The starting design was a nanobody set against a methyltransferase type 11 domain-containing protein from the TACK group of archaea. Residues are numbered sequentially along each chain, not by an antibody scheme.

Target: MCNIAVIEFFHHYAEVDEFKDKVVLEIGSKYVNGSVRPFIEKFLKPKLYIGIDLEPGLYVDIVTTAEAATNIFGVNRFDVVISTEVIEHVYDWQRVINAIKEVLKPGGYIYI

Starting nanobody: EVQLVESGGGLVQAGGSLRLSCVASGITISEYAMAWYRQPPGNERDWVATIVGDFTYYADSVKGRFTVSRDNAKNTLYLQMNSLEPEDTATYYCWDQENEIWGQGTLVTVSS

Folding the sequences together gives this model.
């Protein structure tokens, strides 16, 4: 779930050079009441945008856990990882953070 | 109306191969995320494979055995399944993330 404040944050602070031609992973990507993905894809033009979530739905490319991301994608694969509001609902959030660190390239960006 | 129709399922011996097809109508599938899921008897629907642009991703249980691809001229998504195992027995579904639609499913039964 992505509330309006997170969407407004991206509208105000996300820079084109952070996203253009970049490989992006969004964890917790299922559309409920809003999504940052349409803004990023339309205006920031990443090379690849992949959304993962626990249930199928709009903006969910792969139904999987965040902990499985390294096994699916490999290490050092993403320039940007977006994980809005996911960590506050996950019991073992350290495992999620570790998976994010593994799939993220050196010098990559994290939006949490 | 957007429709996805799977075919190519059937009964096959362990170690055998099948190719599933998913013909789309009402959309052009060439640049959208498309996926295969499967629902084993009495179980929940599991992710199998996703194709996004030219990139492909696979669940661990099928990696190295299954290949997802698409043919733009035929507006068709494929799943090539090799080295089939009894655990691959399931109804296989095609999924279109953008339009949030499922195909009707095609049953694959792998006997030992």
């Amino acid at each position: 779930m992505c509330n309006i404040a997170v969407i407004e944050f991206f509208h105000h602070y996300a820079e084109v050079d952070e996203f253009k031609d970049k490989v992006v992973l969004e964890i917790g990507s299922k559309y409920v009441n809003g999504s940052v993905r349409p803004f990023i894809e339309k205006f920031l033009k990443p090379k690849l945008y992949i959304g993962i979530d626990l249930e199928p739905g709009l903006y969910v490319d792969i139904v999987t856990t965040a902990e499985a991301a390294t096994n699916i994608f490999g290490v050092n694969r993403f320039d940007v990882v977006i994980s809005t509001e996911v960590i506050e609902h996950v019991y073992d959030w350290q495992r999620v953070i570790n998976a994010i660190k593994e799939v993220l390239k050196p010098g990559g960006y994290i939006y949490i | 109306e957007v429709q996805l129709v799977e075919s190519g399922g059937g009964l096959v011996q362990a170690g055998g191969s099948l190719r599933l097809s998913c013909v789309a109508s009402g959309i052009t599938i060439s640049e959208y995320a498309m996926a295969w899921y499967r629902q084993p008897p009495g179980n929940e629907r599991d992710w199998v494979a996703t194709i996004v642009g030219d990139f492909t991703y696979y669940a661990d249980s099928v990696k190295g055995r299954f290949t997802v691809s698409r043919d733009n001229a035929k507006n068709t998504l494929y799943l090539q399944m090799n080295s089939l195992e009894p655990e691959d027995t399931a109804t296989y579904y095609c999924w279109d993330q953008e339009n949030e639609i499922w195909g009707q499913g095609t049953l694959v039964t792998v006997s030992s």

The nanobody lay along a target loop running from Pro56 to Val63. Its CDR3 residues Trp95, Gln97 and Glu100, with framework Trp102, covered the early part of that loop. In CDR2, Thr50 met the target's Asp61 and Ile62, Val52 and Phe55 rested on its Leu48, and Tyr57 lay against its Ile50, Ile62, Ile72 and Phe73. Framework Tyr37 and Trp47 added packing, while the binder's Asp60 and Lys63 hydrogen-bonded to target Asn71.

All structures and binding outcomes here are computational estimates, and none has been measured. Each trial was compared with the parent sequence, meaning the best design up to that point.

## Trial 1: E98T

With E98T in CDR3, predicted binding was essentially unchanged, and the parent sequence stayed. Glu98 had only grazed target Leu58, and threonine did the same, so the negative charge here seemed to contribute little.

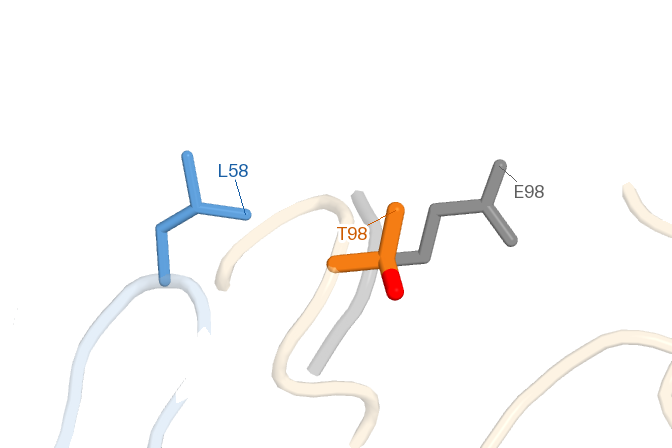
E98T beside target Leu58, with the old side chain gray, the new one orange and target residues blue. Here and below, any dashes link polar atoms that lie close in one sampled model; some don't hold up in repeat predictions, and the text doesn't count them.

## Trial 2: Y57R and E100I

Y57R with E100I was predicted to bind far more weakly and was dropped. No reliable pose emerged, so the new contacts are unknown. Arginine may have been a poor match for the hydrophobic patch under Tyr57, and isoleucine could not reproduce the hydrogen bond from Glu100 to the backbone of target Leu58.

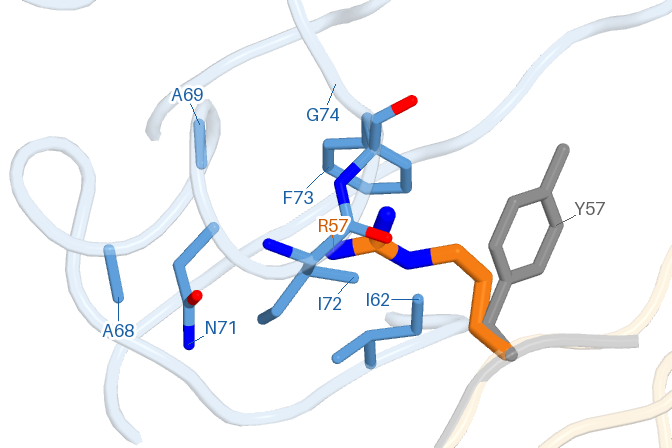
Y57R laid onto the earlier pose, near target Ile62, Ile72 and Phe73.

## Trial 3: W95F and Q97K

The CDR3 pair W95F and Q97K gave much weaker predicted binding and was set aside. Trp95 had rested on target Gly57, while Gln97 hydrogen-bonded to the target's Asp61 and Tyr59 backbone. Phenylalanine offers a smaller ring and lysine cannot accept hydrogen bonds, but with no dependable pose, neither could be singled out.

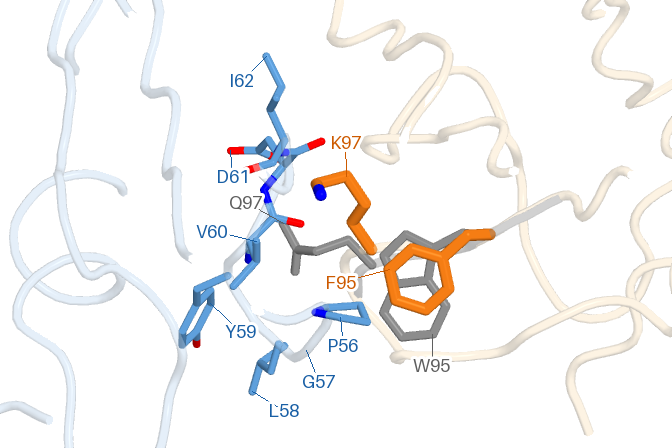
W95F and Q97K laid onto the earlier pose, along target Pro56 to Ile62.

## Trial 4: V52L and Y57W

Combining V52L and Y57W left the nanobody predicted to bind far more weakly, so neither was kept. Both enlarged CDR2 side chains that already touched the target, Val52 at Leu48 and Tyr57 at the patch around Ile62. The variant could not be placed with confidence, and crowding is only one possible cause.

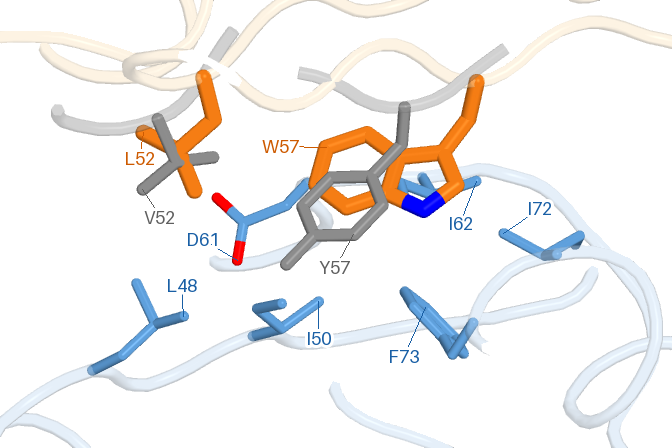
V52L and Y57W near target Leu48, Ile50, Ile62 and Phe73.

## Trial 5: A33I and T50S

A33I and T50S together caused a large fall in predicted binding and were discarded. Ala33 in CDR1 had just reached target Asp61, while Thr50 packed against Asp61 and Ile62 and hydrogen-bonded to the Asp61 backbone. Isoleucine would bring nonpolar bulk toward a carboxylate, and serine would give up a packing methyl group. No trustworthy pose was available to check either idea.

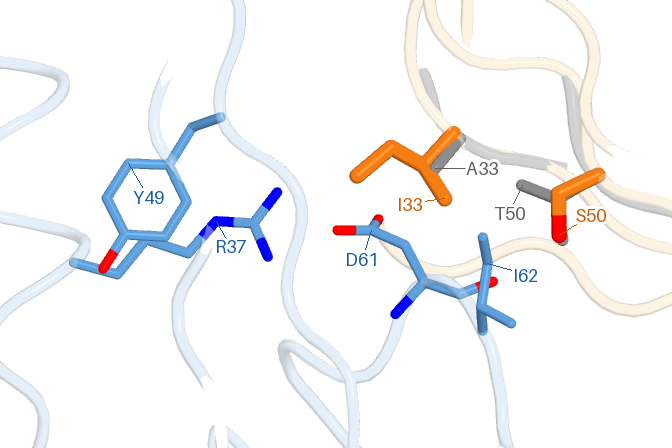
A33I and T50S laid onto the earlier pose, by target Asp61 and Ile62.

## Trial 6: F55M and Y57K

A variant carrying F55M and Y57K was predicted to bind much more weakly and was not retained. It had no clear pose. Flexible chains had replaced the rings that covered target Leu48 and the neighboring hydrophobic patch, and lysine's charge would probably be costly to bury there.

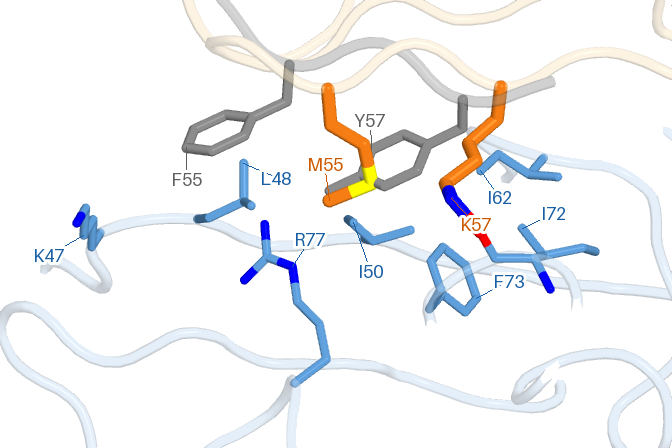
F55M and Y57K near target Leu48, Ile50, Ile72 and Phe73.

## Trial 7: F55M and Q97M

Pairing F55M with Q97M also weakened predicted binding sharply, leaving the parent sequence in place. Methionine resembles glutamine in size but lacks the amide that had bonded to target Tyr59 and Asp61. With the ring over target Leu48 gone too, and no firm pose, the losses could not be separated.

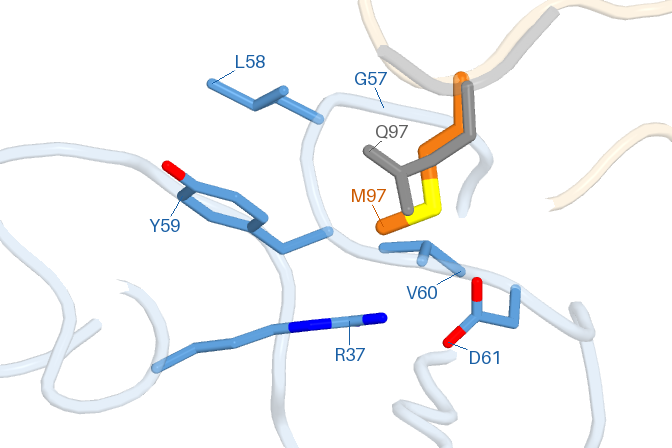
Q97M laid onto the earlier pose, near target Tyr59, Val60 and Asp61.

## Trial 8: Y32L and F55Y

Y32L with F55Y was predicted to bind more tightly and became the parent sequence. Tyr55 kept phenylalanine's packing on target Leu48 and added a hydrogen bond to target Lys47. Position 32 in CDR1 made no lasting target contact before or after. The added hydroxyl is the more visible explanation, although an indirect effect of Leu32 cannot be excluded.

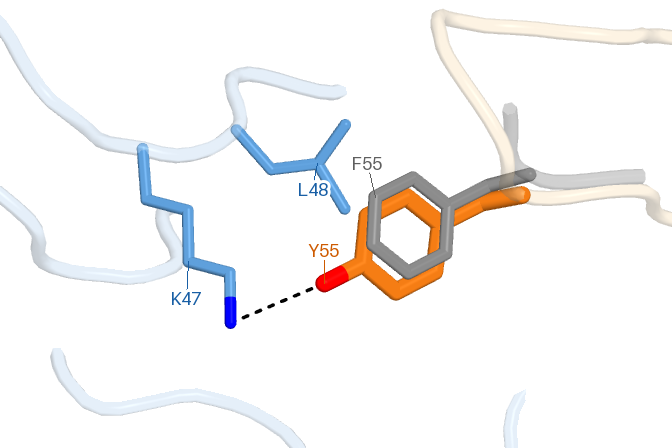
F55Y beside target Lys47 and Leu48.

## Trial 9: Y57D and Y58H

After Y57D and Y58H in CDR2, the nanobody was predicted to bind far more weakly, and both changes were abandoned. No convincing pose remained. Tyr58 had merely brushed target Ile72, so suspicion falls more on position 57, where a short, charged aspartate would cover little of the hydrophobic patch.

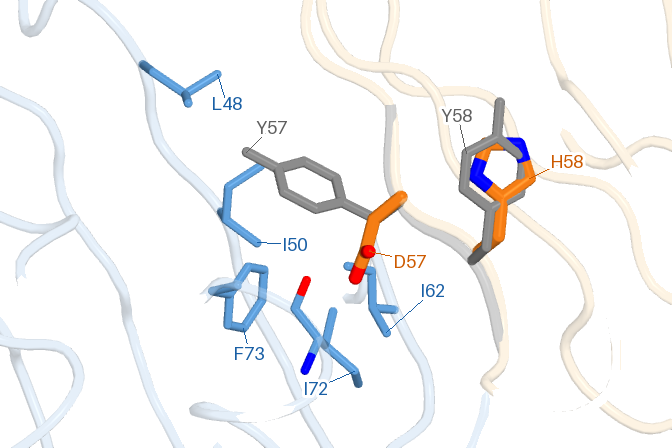
Y57D and Y58H laid onto the earlier pose, near target Ile62, Ile72 and Phe73.

## Trial 10: Q97K and E100V

Much weaker binding was predicted for Q97K with E100V, and the pair was dropped. Gln97 and Glu100 had each hydrogen-bonded to the target's backbone, at Tyr59 and Leu58 respectively. Valine's side chain cannot do that, and although lysine might have paired with target Asp61, no reliable pose supported this.

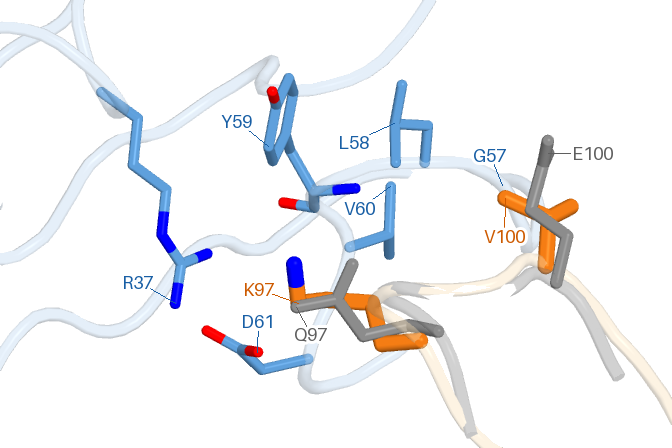
Q97K and E100V near target Arg37, Leu58, Tyr59 and Asp61.

## Trial 11: Y55V and E100K

Y55V and E100K brought a steep decline in predicted binding and were not carried forward. Valine removed the ring and hydroxyl that had met target Leu48 and Lys47, while lysine reversed the charge beside target Leu58. The pose became uncertain, and either end of the interface could have been responsible.

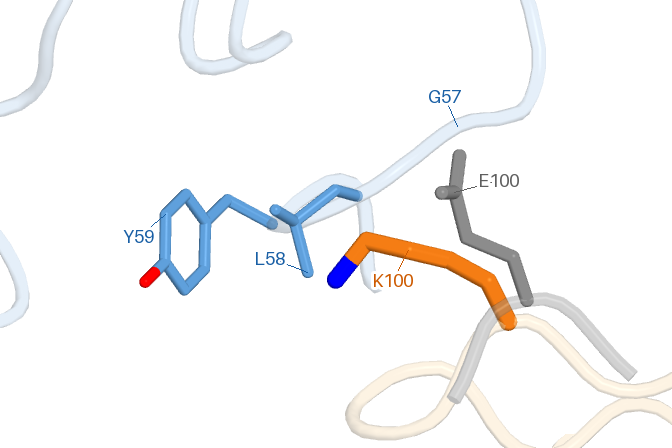
E100K laid onto the earlier pose, by target Gly57, Leu58 and Tyr59.

## Trial 12: T50N and Y57F

The combination of T50N and Y57F was predicted to bind far more weakly, so the parent sequence stood. Phenylalanine preserved the ring at 57, and the old contacts do not explain why losing its hydroxyl would matter. Asparagine may have disturbed Thr50's fit against target Asp61 and Ile62, but there was no secure pose to inspect.

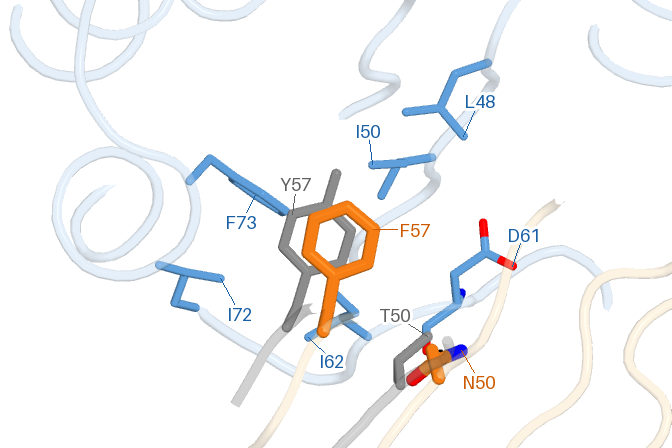
T50N and Y57F near target Asp61, Ile62 and Ile72.

## Trial 13: Y57H and E100Y

With Y57H and E100Y, predicted binding was again much weaker, and neither change was adopted. Histidine offered the hydrophobic patch a smaller, more polar ring, and tyrosine added bulk where Glu100 had met target Leu58. These remain possible reasons only, since the variant found no confident placement.

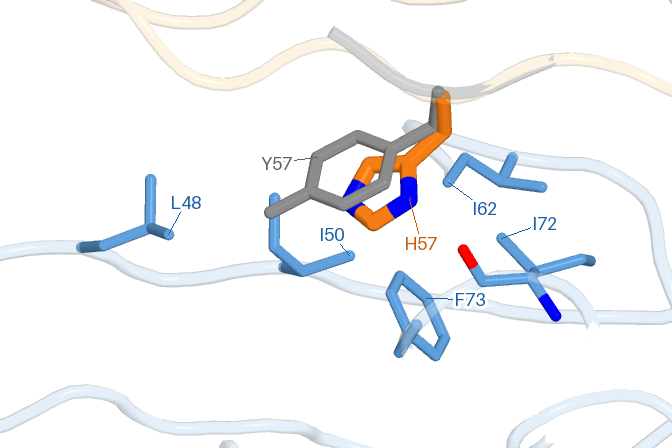
Y57H laid onto the earlier pose, near target Ile50, Ile62, Ile72 and Phe73.

## Trial 14: Q97R and E100V

Q97R with E100V was predicted to bind more weakly and was set aside. Arg97 still packed on target Tyr59 and Val60 and formed a salt bridge with Asp61, but it approached the like charge of target Arg37. Val100 still touched target Leu58. Both backbone hydrogen bonds had gone, which may have offset the salt bridge. Since this variant held a pose and the one in trial 10 did not, arginine appeared to suit position 97 better than lysine.

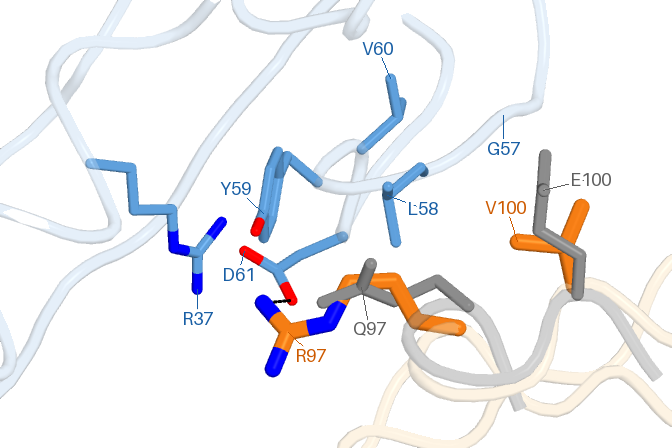
Q97R and E100V near target Arg37, Leu58 and Asp61.

## Trial 15: V52I and Q97W

Tighter binding was predicted for V52I with Q97W, which became the new parent sequence. Trp97 spread across the target's Arg37, Leu58, Tyr59 and Val60 and kept a hydrogen bond to Asp61, as an indole with its broad face and NH group can. Ile52 packed on target Leu48 and Asp61, where valine had most recently touched Leu48 and Ile50. The backbone bonds from positions 97 and 100 were lost, so broader packing probably compensated, though the credit belongs to the pair.

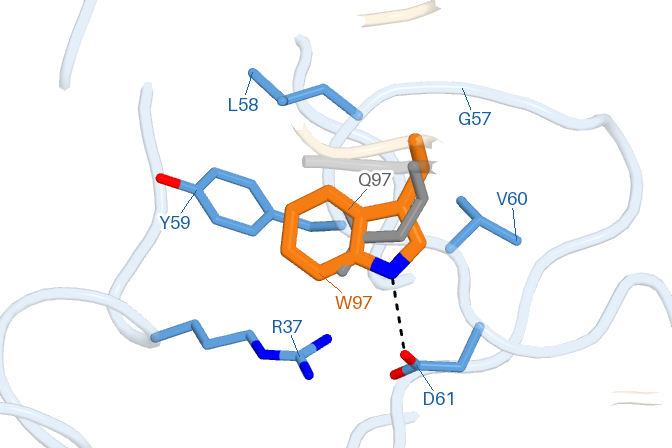
Q97W among target Arg37, Leu58, Tyr59, Val60 and Asp61.

## Trial 16: A33S

The single change A33S was predicted to bind more tightly and joined the parent sequence. Where alanine had scarcely touched target Asp61, serine hydrogen-bonded to it. Nothing else was changed, so the gain belongs to this position, most likely because a small hydroxyl could reach the carboxylate without crowding it.

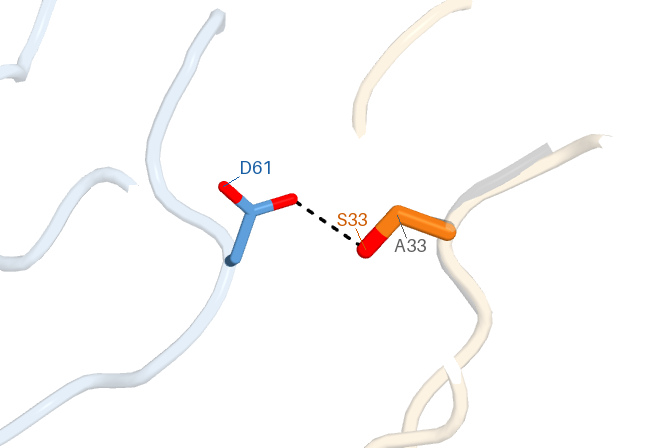
A33S beside target Asp61.

## Trial 17: I29V and W97R

I29V with W97R was predicted to bind about as tightly as the parent sequence, which was retained. Position 29 in CDR1 had no steady target contact either way. Arg97 lay along target Leu58 to Asp61, bonding to the Leu58 backbone and forming a salt bridge with Asp61, though it again neared target Arg37. Glu100 regained its own bond to the Leu58 backbone and packed on target Gly57. Those backbone bonds may explain why arginine fared better than in trial 14, but the parent sequences also differed.

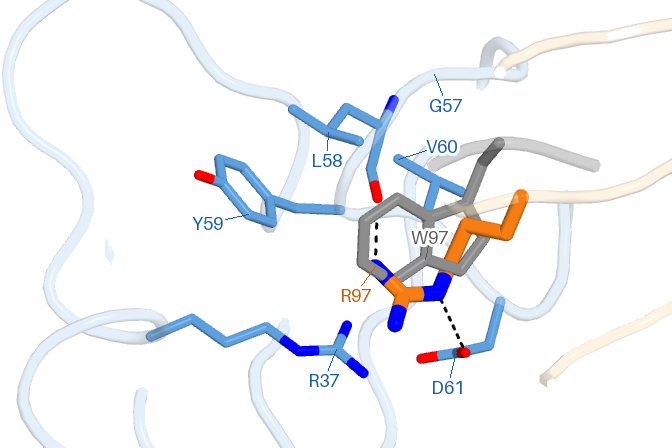
W97R near target Arg37, Leu58 and Asp61.

## Trial 18: Y55K

On its own, Y55K was predicted to bind far more weakly, and it was not kept. Tyr55 had by then lost its hydrogen bond to target Lys47 but still packed on Leu48. Lysine made no sustained contact, and the nanobody took a different pose. Losing the ring, perhaps with repulsion from target Lys47, is a plausible cause.

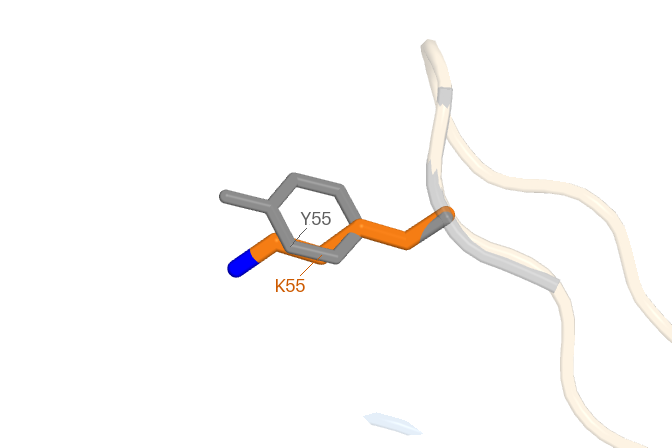
Y55K, with the old binder laid onto the new pose and no target residue close enough to draw.

## What the predictions favor

The best design came from trial 16 and carried Y32L, A33S, V52I, F55Y and Q97W. It was predicted to bind far more tightly than the start, with a moderately confident modelled interface.

Final nanobody: EVQLVESGGGLVQAGGSLRLSCVASGITISELSMAWYRQPPGNERDWVATIIGDYTYYADSVKGRFTVSRDNAKNTLYLQMNSLEPEDTATYYCWDWENEIWGQGTLVTVSS

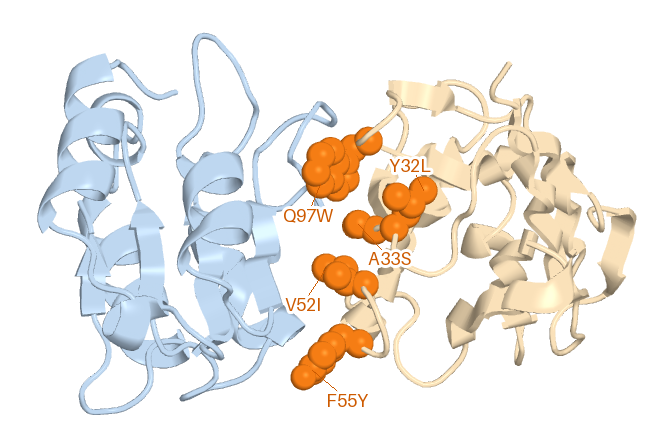
The final complex, with the target pale blue, the binder pale orange and side chains that differ from the start as orange spheres.

The predictions favor a binder that covers the target's hydrophobic surface while giving its Asp61 hydrogen-bond partners. Ser33, Thr50 and Trp97 supplied those bonds, the threonine through the target's backbone. Position 97 suited a large side chain able to lie along the loop and donate a hydrogen bond, with arginine a workable alternative in one setting. Ile52 and an aromatic ring at 55 covered target Leu48, and Tyr57 covered target Ile50, Ile62, Ile72 and Phe73. The binder's Tyr37, Trp47, Trp95 and Trp102 completed the packing, and its Lys63 held the backbone of target Asn71.

The predictions argue most directly against lysine at 55. They also discourage lysine at 97, nonpolar bulk at 33, and replacing Thr50 or Tyr57, especially putting a charge at 57, although those changes were only ever tried in pairs.